A lysine in a loop of the target, a type II toxin-antitoxin system PemK/MazF family toxin, sat where both chains of the starting antibody Fv could reach it. Every structure and outcome here was computed, and none was measured in an assay.

Target: MEINSFDIVLCEFYFSNLNQSKKRPVLVFKNNLPFDDFIAIPISSKIEKMSNDEILIELKNFENGSIPVKSKLILRKTFVVSKSSVIKKYGTVKEDFFKYTKKQFCKYFEC

Starting design: VH: QVQLVQSGAEVKKPGASVKVSCKASGYIFALYFVHWVRQAPGQGLEWMGYIFPILGISKYNEKFKGKATMTSDTSASTAYMELSSLRSDDTAVYYCARPEAFQVSYAYWGQGTTVTVSS VL: DIVMTQSPSTLSASVGDRVTITCKASQSVSDNVAWYQQKPGKAPKLLISDEGELESGVPSRFSGSGSGTEFTLTISSLQPDDFATYFCQQLYSLPLTFGQGTKLEIK

Modelled complex:
């Protein structure tokens, strides 16, 4: 499966406290890292309270594909993911949404 | 398994500097945040800042700007924190710590490095 | 900065007791609080992550709850190994801040 920046993908992760995996949708923020990895921003459907490091994502933000429900990107929880953890691809976000996301990322992380 | 092994205890005089190391193993160092946390004797924990080596970014708690300098050496899988112009109130245990996947909380901690500043 | 205020500062209890430690944030941190245990001379140990999950190897008698500004750590039946200092940490907004700690002592 080809993984590109702007993609929304479903990943499987192991959490030490569960001794088992969980599945989490993520935005591919930066690919082509060493060791076949990418920087991912996790997505949550818990949108009732929004903070300034959280970005609403919904159907209108997709160039291709979709997600089941209106959700949020959580910048503070950015993490590195192996491409081998990707189960499926939900779609790709529009370029203007990705540029906005990059701007907010650097606002939060001061890059 | 993930390990963070810190350099040994240091005794310094006021005005000196110290550089604490945090050597990582069991994961690809550059791909993870490393945080620094201090604990003065008999006190609570204070977040000092982080570094994210793959993107070359860092953030300092404003309290420690000018006091602490955080760097890394990816080829050595080691994070460093240098404290300059040491004063007696810089006496503390300094920890490096690493989050788990999609967490900000610290699943992995170094053993701590005691820095003592005395005349 | 978000101030995290723990209560009580010191708690005396007996083995078998149910204990509750509270952490109050000066403003909403949503559900982004973690809990750590620290024994003298040791690094802190993560008990409950900012995802609300119990860490591997942590006994099920530990649980966390709360959202917004008020959070609790509960130990349902205190064991001898649980006498330690406990810290909450908000992980929502920089600078990341810890509570001042709660020392849990044997009665």
């Amino acid at each position: 499966m080809e993984i590109n920046s702007f993609d929304i993908v479903l990943c499987e992760f192991y959490f030490s406290n569960l001794n088992q995996s969980k599945k989490r949708p993520v935005l591919v923020f930066k690919n082509n890292l060493p060791f076949d990895d990418f920087i991912a921003i996790p997505i949550s459907s818990k949108i009732e309270k929004m903070s300034n490091d959280e970005i609403l994502i919904e159907l209108k933000n997709f160039e291709n594909g979709s997600i089941p429900v209106k959700s949020k990107l959580i910048l503070r929880k950015t993490f590195v993911v192996s491409k081998s953890s990707v189960i499926k691809k939900y779609g790709t976000v529009k370029e203007d949404f990705f540029k906005y996301t990059k701007k907010q990322f650097c606002k939060y992380f001061e890059c | 398994q993930v390990q963070l092994v810190q350099s040994g205890a240091e005794v310094k005089k006021p005005g000196a500097s110290v550089k604490v190391s945090c050597k990582a193993s069991g994961y690809i160092f550059a791909l993870y945040f490393v945080h620094w946390v201090r604990q003065a004797p008999g006190q609570g924990l204070e977040w000092m800042g982080y570094i994210f080596p793959i993107l070359g970014i860092s953030k300092y708690n404003e309290k420690f700007k000018g006091k602490a300098t955080m760097t890394s050496d990816t080829s050595a899988s080691t994070a460093y924190m240098e404290l300059s112009s040491l004063r007696s109130d810089d006496t503390a245990v300094y920890y490096c710590a690493r989050p788990e996947a999609f967490q900000v909380s610290y699943a992995y901690w170094g053993q701590g490095t005691t820095v003592t500043v005395s005349s | 900065d978000i101030v995290m205020t723990q209560s009580p500062s010191t708690l005396s209890a007996s083995v078998g007791d149910r204990v509750t430690i509270t952490c109050k944030a000066s403003q909403s941190v949503s559900d982004n609080v973690a809990w750590y245990q620290q024994k003298p001379g040791k690094a802190p140990k993560l008990l409950i992550s900012d995802e609300g999950e119990l860490e591997s190897g942590v006994p099920s008698r530990f649980s966390g709850s709360g959202s917004g500004t008020e959070f609790t750590l509960t130990i349902s039946s205190l064991q001898p190994d649980d006498f330690a200092t406990y810290f909450c940490q908000q992980l929502y907004s920089l600078p990341l801040t810890f509570g001042q700690g709660t020392k849990l002592e044997i009665k």

That lysine was K77. Target residues appear without a prefix, while antibody residues take H: or L: for the heavy or light chain, each numbered sequentially.

## Round 1: H:57

Mutating I to Y at position H:57 gave a large predicted loss. In CDR-H2, H:I57 had rested against F109 and C111. The tyrosine may have been too bulky, but the variant could not be placed reliably on the target.

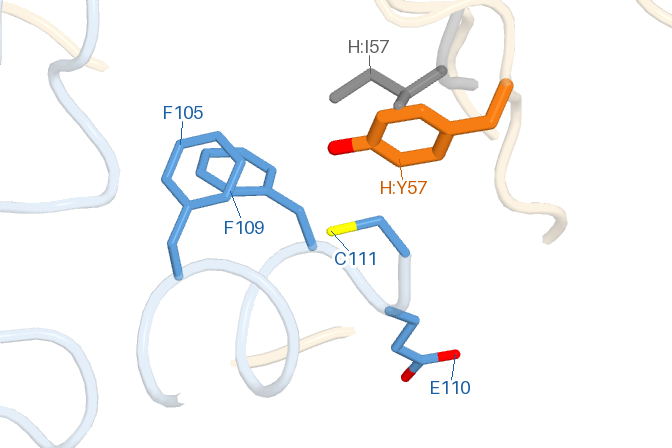
I to Y at position H:57, with the old side chain gray, the new one orange, and target F105, F109, E110 and C111 blue. In every panel, a dashed line is a polar contact in that particular model; the text follows the consensus of the predictions, so the two can differ.

## Round 2: H:31, H:52 and L:54

Together, L to V at position H:31, F to L at position H:52 and L to V at position L:54 reduced predicted binding. Both heavy-chain residues had leaned on V80, while L:L54 had no consistent partner. Smaller side chains plausibly covered V80 less well, though the modelled complex was too uncertain to tell.

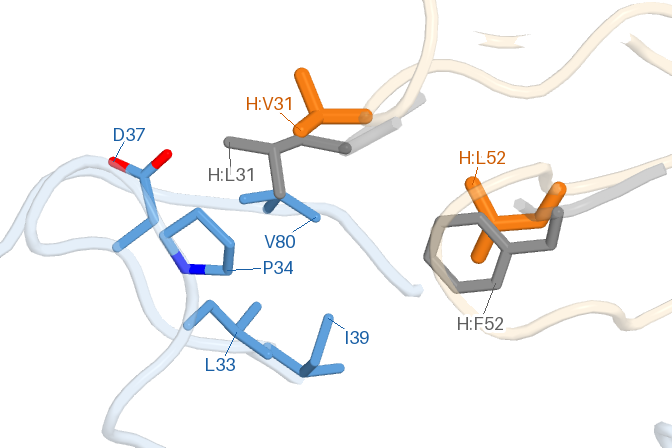
L to V at position H:31 and F to L at position H:52, with target L33, D37 and V80.

## Round 3: L:32

N to E at position L:32 greatly improved predicted binding and was kept. The CDR-L1 asparagine had only grazed R76 and K77. Glutamate formed a salt bridge with R76 and lay against K77, so its charge and extra reach probably suited this basic loop. Elsewhere, H:K59 gained a hydrogen bond to the Y108 backbone.

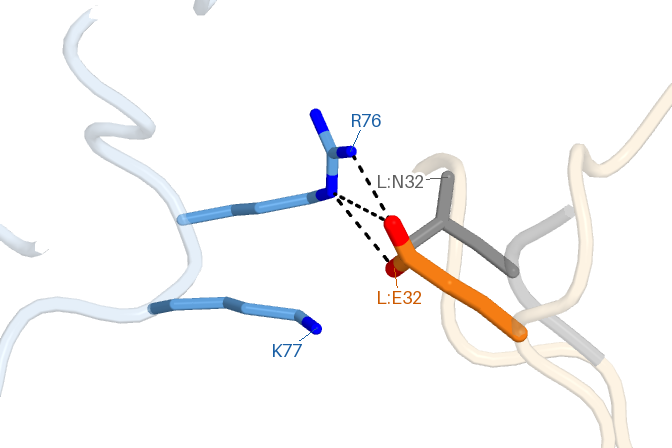
N to E at position L:32, with target R76 and K77.

## Round 4: L:51

With E to M at position L:51, the variant was inferior by the score to the best design so far. The CDR-L2 glutamate had made salt bridges with R24 and K77, whereas methionine merely brushed K22 and R24. A long, flexible side chain apparently could not substitute for the charge.

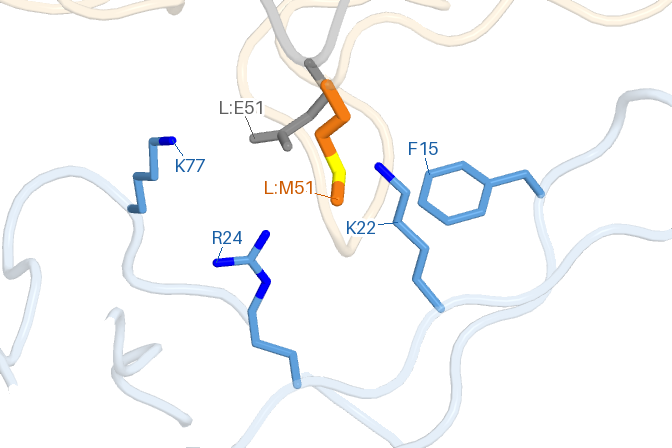
E to M at position L:51, with target K22, R24 and K77.

## Round 5: L:32

E to R at position L:32 was predicted to weaken binding sharply. It removed the acid paired with R76, and no dependable binding geometry emerged. Repulsion from R76 and K77 was the likely cause, consistent with glutamate outranking neutral asparagine here.

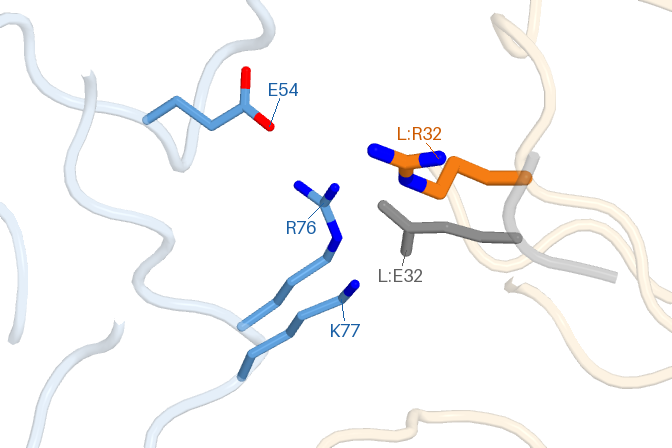
E to R at position L:32, with target E54, R76 and K77.

## Round 6: H:50, H:55 and H:101

Combining Y to P at position H:50, L to D at position H:55 and A to Y at position H:101 produced a large predicted loss. Proline gave up the tyrosine's contact with F109. Aspartate hardly reached I39, where leucine had nestled against both I39 and F105. H:Y101 did settle on F13 and F79, and H:K65 paired with E110, but stripping hydrophobic contacts from CDR-H2 probably outweighed these additions.

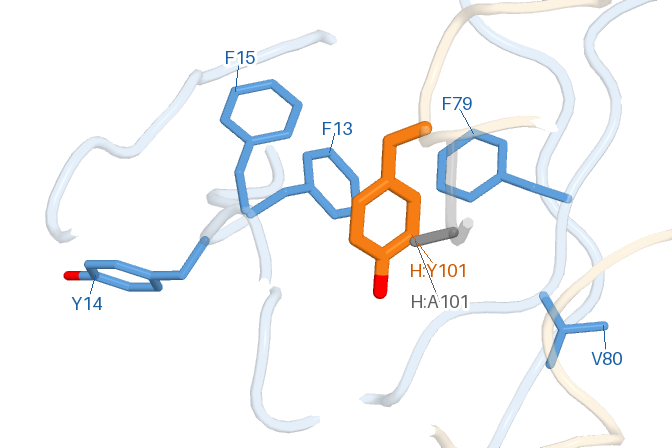
A to Y at position H:101, with target F13, F15 and F79.

## Round 7: H:102

F to P at position H:102 brought a predicted gain and was carried forward. In CDR-H3, phenylalanine had contacted F15, R24 and F79; proline met F13, F15 and F79. Packing also appeared between H:A101 and F79, H:L31 and D37, and H:K59 and F109. Proline restricts the backbone and may have favored a loop shape that seated the heavy chain better.

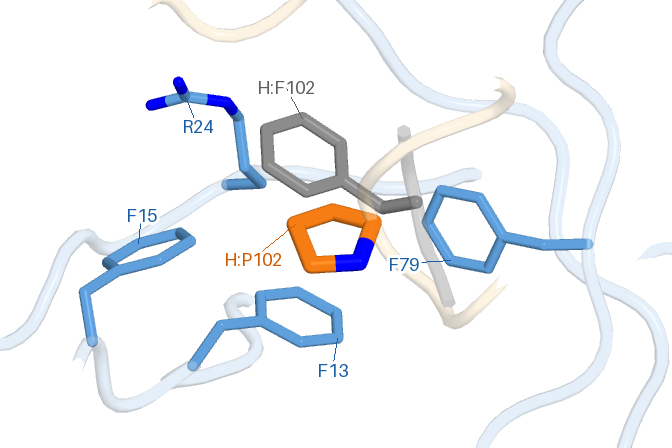
F to P at position H:102, with target F13, F15, R24 and F79.

## Round 8: H:28, H:55 and L:92

I to M at position H:28, L to I at position H:55 and Y to F at position L:92 were jointly expected to hurt badly. Yet each kept its partners: F35 for H:M28, I39 and F105 for H:I55, and R76 for L:F92, which added S51. The recent packing on D37 and F109 disappeared while other contacts formed, leaving the size of the drop unexplained.

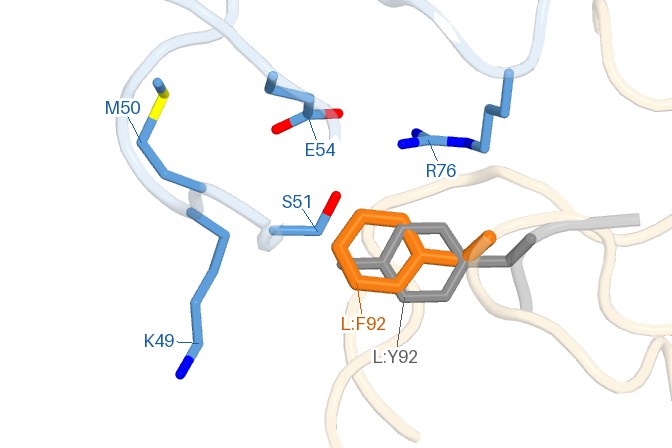
Y to F at position L:92, with target S51 and R76.

## Round 9: H:31, H:104 and L:30

L to N at position H:31, V to S at position H:104 and S to D at position L:30 improved predicted binding, and all joined the best design so far. In CDR-H1, asparagine stayed against V80 and hydrogen-bonded to D37, which leucine had simply rested on. H:S104 loosened the contact with K77, and L:D30 found no lasting partner where serine had skimmed K46. The polar match to D37 was a plausible contributor, but was never tested alone.

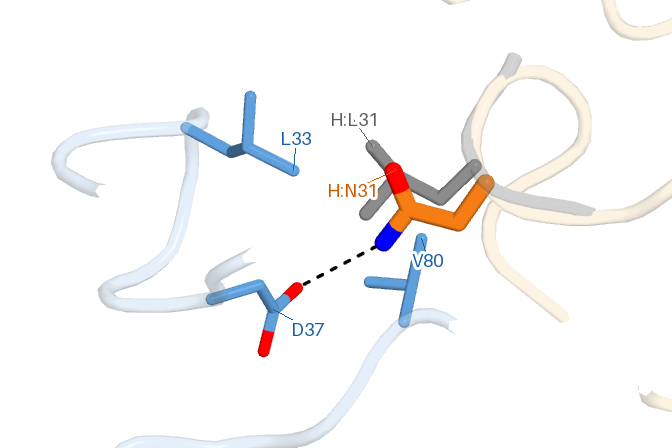
L to N at position H:31, with target L33, D37 and V80.

## Round 10: H:104, L:50 and L:51

A variant with S to E at position H:104, D to Q at position L:50 and E to D at position L:51 was inferior by the score. H:E104 made fuller contact with K77, but neutral L:Q50 lost its salt bridge to that lysine. L:E51 had by now been bridging K22 and R24, and the shorter aspartate held only K22. Both charge and reach seemed to matter.

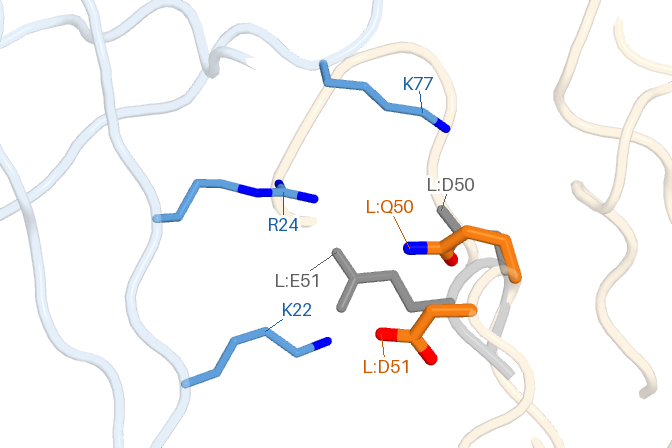
E to D at position L:51 and D to Q at position L:50, with target K22, R24 and K77.

## Round 11: L:92

Y to R at position L:92 left predicted binding essentially unchanged. Like the CDR-L3 tyrosine, arginine lay against R76, and it added a hydrogen bond to S51 and a salt bridge with D53. Repulsion from R76 may have offset these, along with lost contacts between H:Y50 and F109 and between L:E51 and K22.

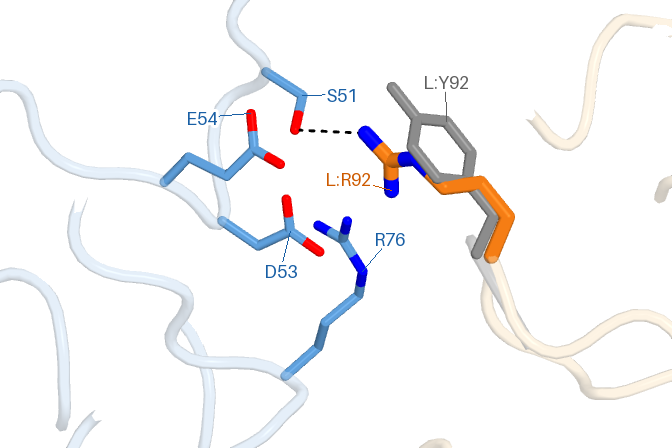
Y to R at position L:92, with target S51, D53 and R76.

## Round 12: L:50

D to E at position L:50 was expected neither to help nor to hurt. Either acid formed the salt bridge with K77, whose flexible side chain presumably absorbed the difference in length. Aspartate stayed.

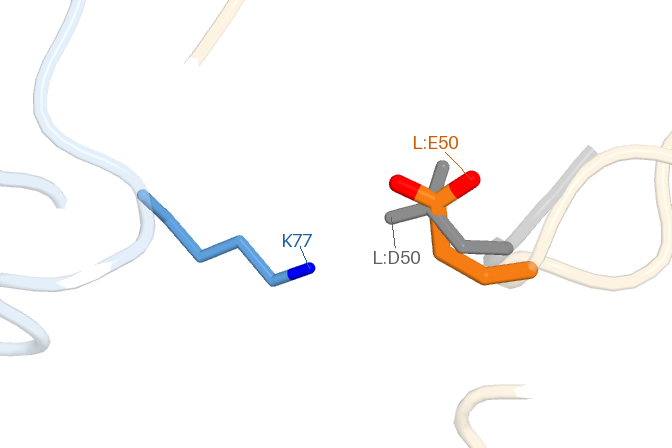
D to E at position L:50, with target K77.

## Round 13: L:92

After Y to L at position L:92, the design was about level by the score. Leucine only skimmed S51, D53 and R76, suggesting that the tyrosine's closer packing on R76 contributed little.

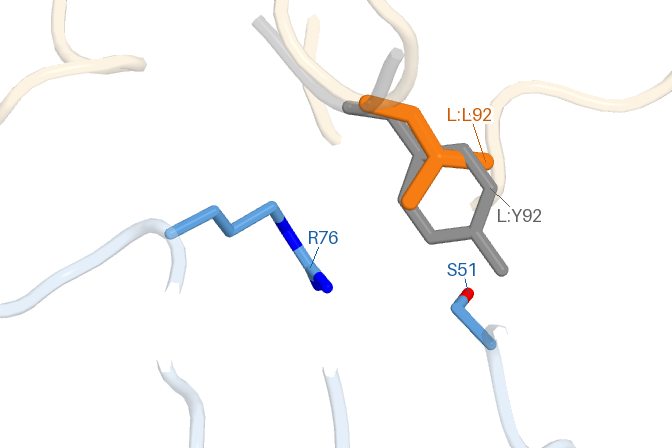
Y to L at position L:92, with target S51 and R76.

## Round 14: H:102, L:50 and L:51

P to F at position H:102, D to Q at position L:50 and E to W at position L:51 greatly reduced predicted binding. In the best design so far, proline had shifted onto R76, Y108 and F109; phenylalanine lay on F79 instead. L:Q50 lost the salt bridge to K77, and L:W51 traded those to K22 and R24 for contact with F15. Earlier rounds suggested that both the proline and the acids were missed.

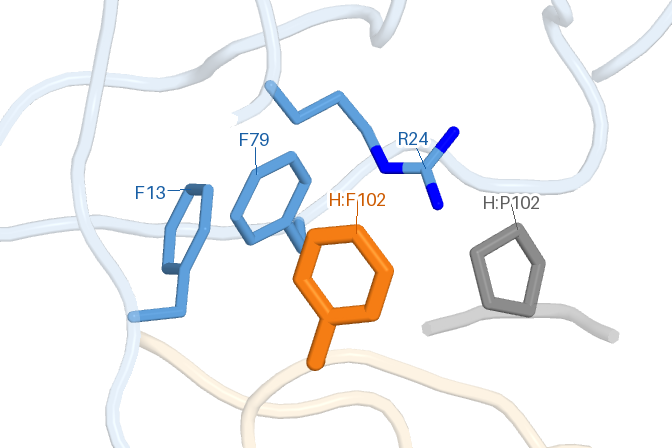
P to F at position H:102, with the old binder laid onto the new pose beside target F13, R24 and F79.

## Round 15: H:52, H:55 and H:58

F to L at position H:52, L to I at position H:55 and S to D at position H:58 were together predicted to weaken binding. H:L52 came away from V80, and H:I55 kept I39 but lost F105. H:D58, like serine, scarcely met F109. H:Y50 also lost F109 and H:I57 lost C111, pointing to a general loosening of CDR-H2.

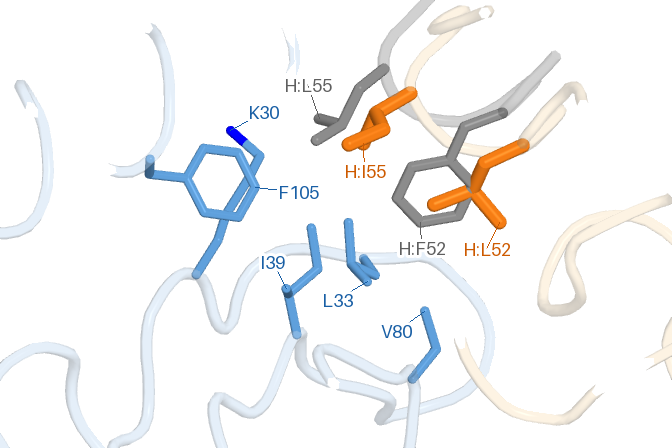
L to I at position H:55 and F to L at position H:52, with target I39, V80 and F105.

## Round 16: L:92

On its own, Y to F at position L:92 gave no appreciable predicted gain or loss. Either ring rested on R76, so the hydroxyl looked dispensable. That cast suspicion on the heavy-chain mutations in round 8, although the background had since changed.

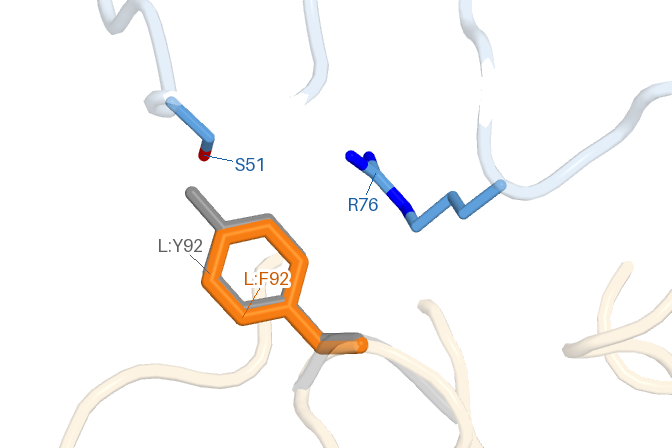
Y to F at position L:92, with target S51 and R76.

## What the predictions favored

The round 9 design was the best overall, far superior to the start by the score. It carried H:N31, H:P102, H:S104, L:D30 and L:E32.

Final design: VH: QVQLVQSGAEVKKPGASVKVSCKASGYIFANYFVHWVRQAPGQGLEWMGYIFPILGISKYNEKFKGKATMTSDTSASTAYMELSSLRSDDTAVYYCARPEAPQSSYAYWGQGTTVTVSS VL: DIVMTQSPSTLSASVGDRVTITCKASQSVDDEVAWYQQKPGKAPKLLISDEGELESGVPSRFSGSGSGTEFTLTISSLQPDDFATYFCQQLYSLPLTFGQGTKLEIK

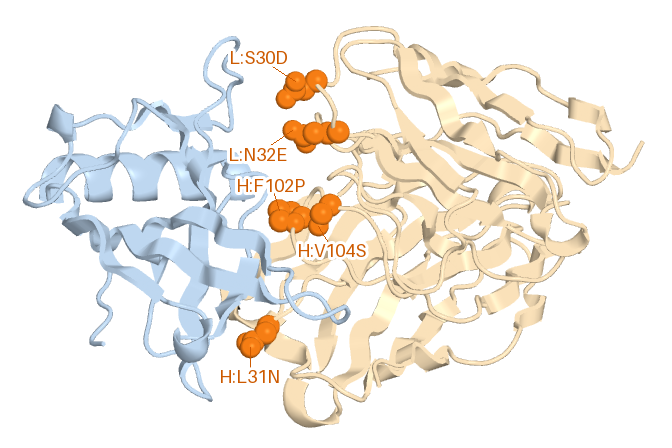
The final complex, with the target pale blue, the binder pale orange and side chains that differ from the start as orange spheres.

The predictions favored light-chain acids facing the target's basic residues: glutamate at L:32 for R76 and K77, either acid at L:50 for K77, and glutamate at L:51 for K22 and R24. L:92 was permissive, accepting tyrosine, phenylalanine, leucine or arginine.

On the heavy chain, they favored closely fitted hydrophobic side chains, with H:Y50 and H:I57 on F109, H:F52 on V80, and H:L55 on I39 and F105. Proline was preferred to phenylalanine at H:102, next to H:Q103, which hydrogen-bonded with R76, K77 and Y108 but was never varied. Asparagine at H:31 appeared to suit D37, though its support, like that for H:50, H:52 and H:55, came only from combined mutations.

The changes to avoid, by these predictions, were a positive charge at L:32, loss of the acid at L:51, tyrosine at H:57, and combinations that shrank, reshaped or charged the hydrophobic face of CDR-H2.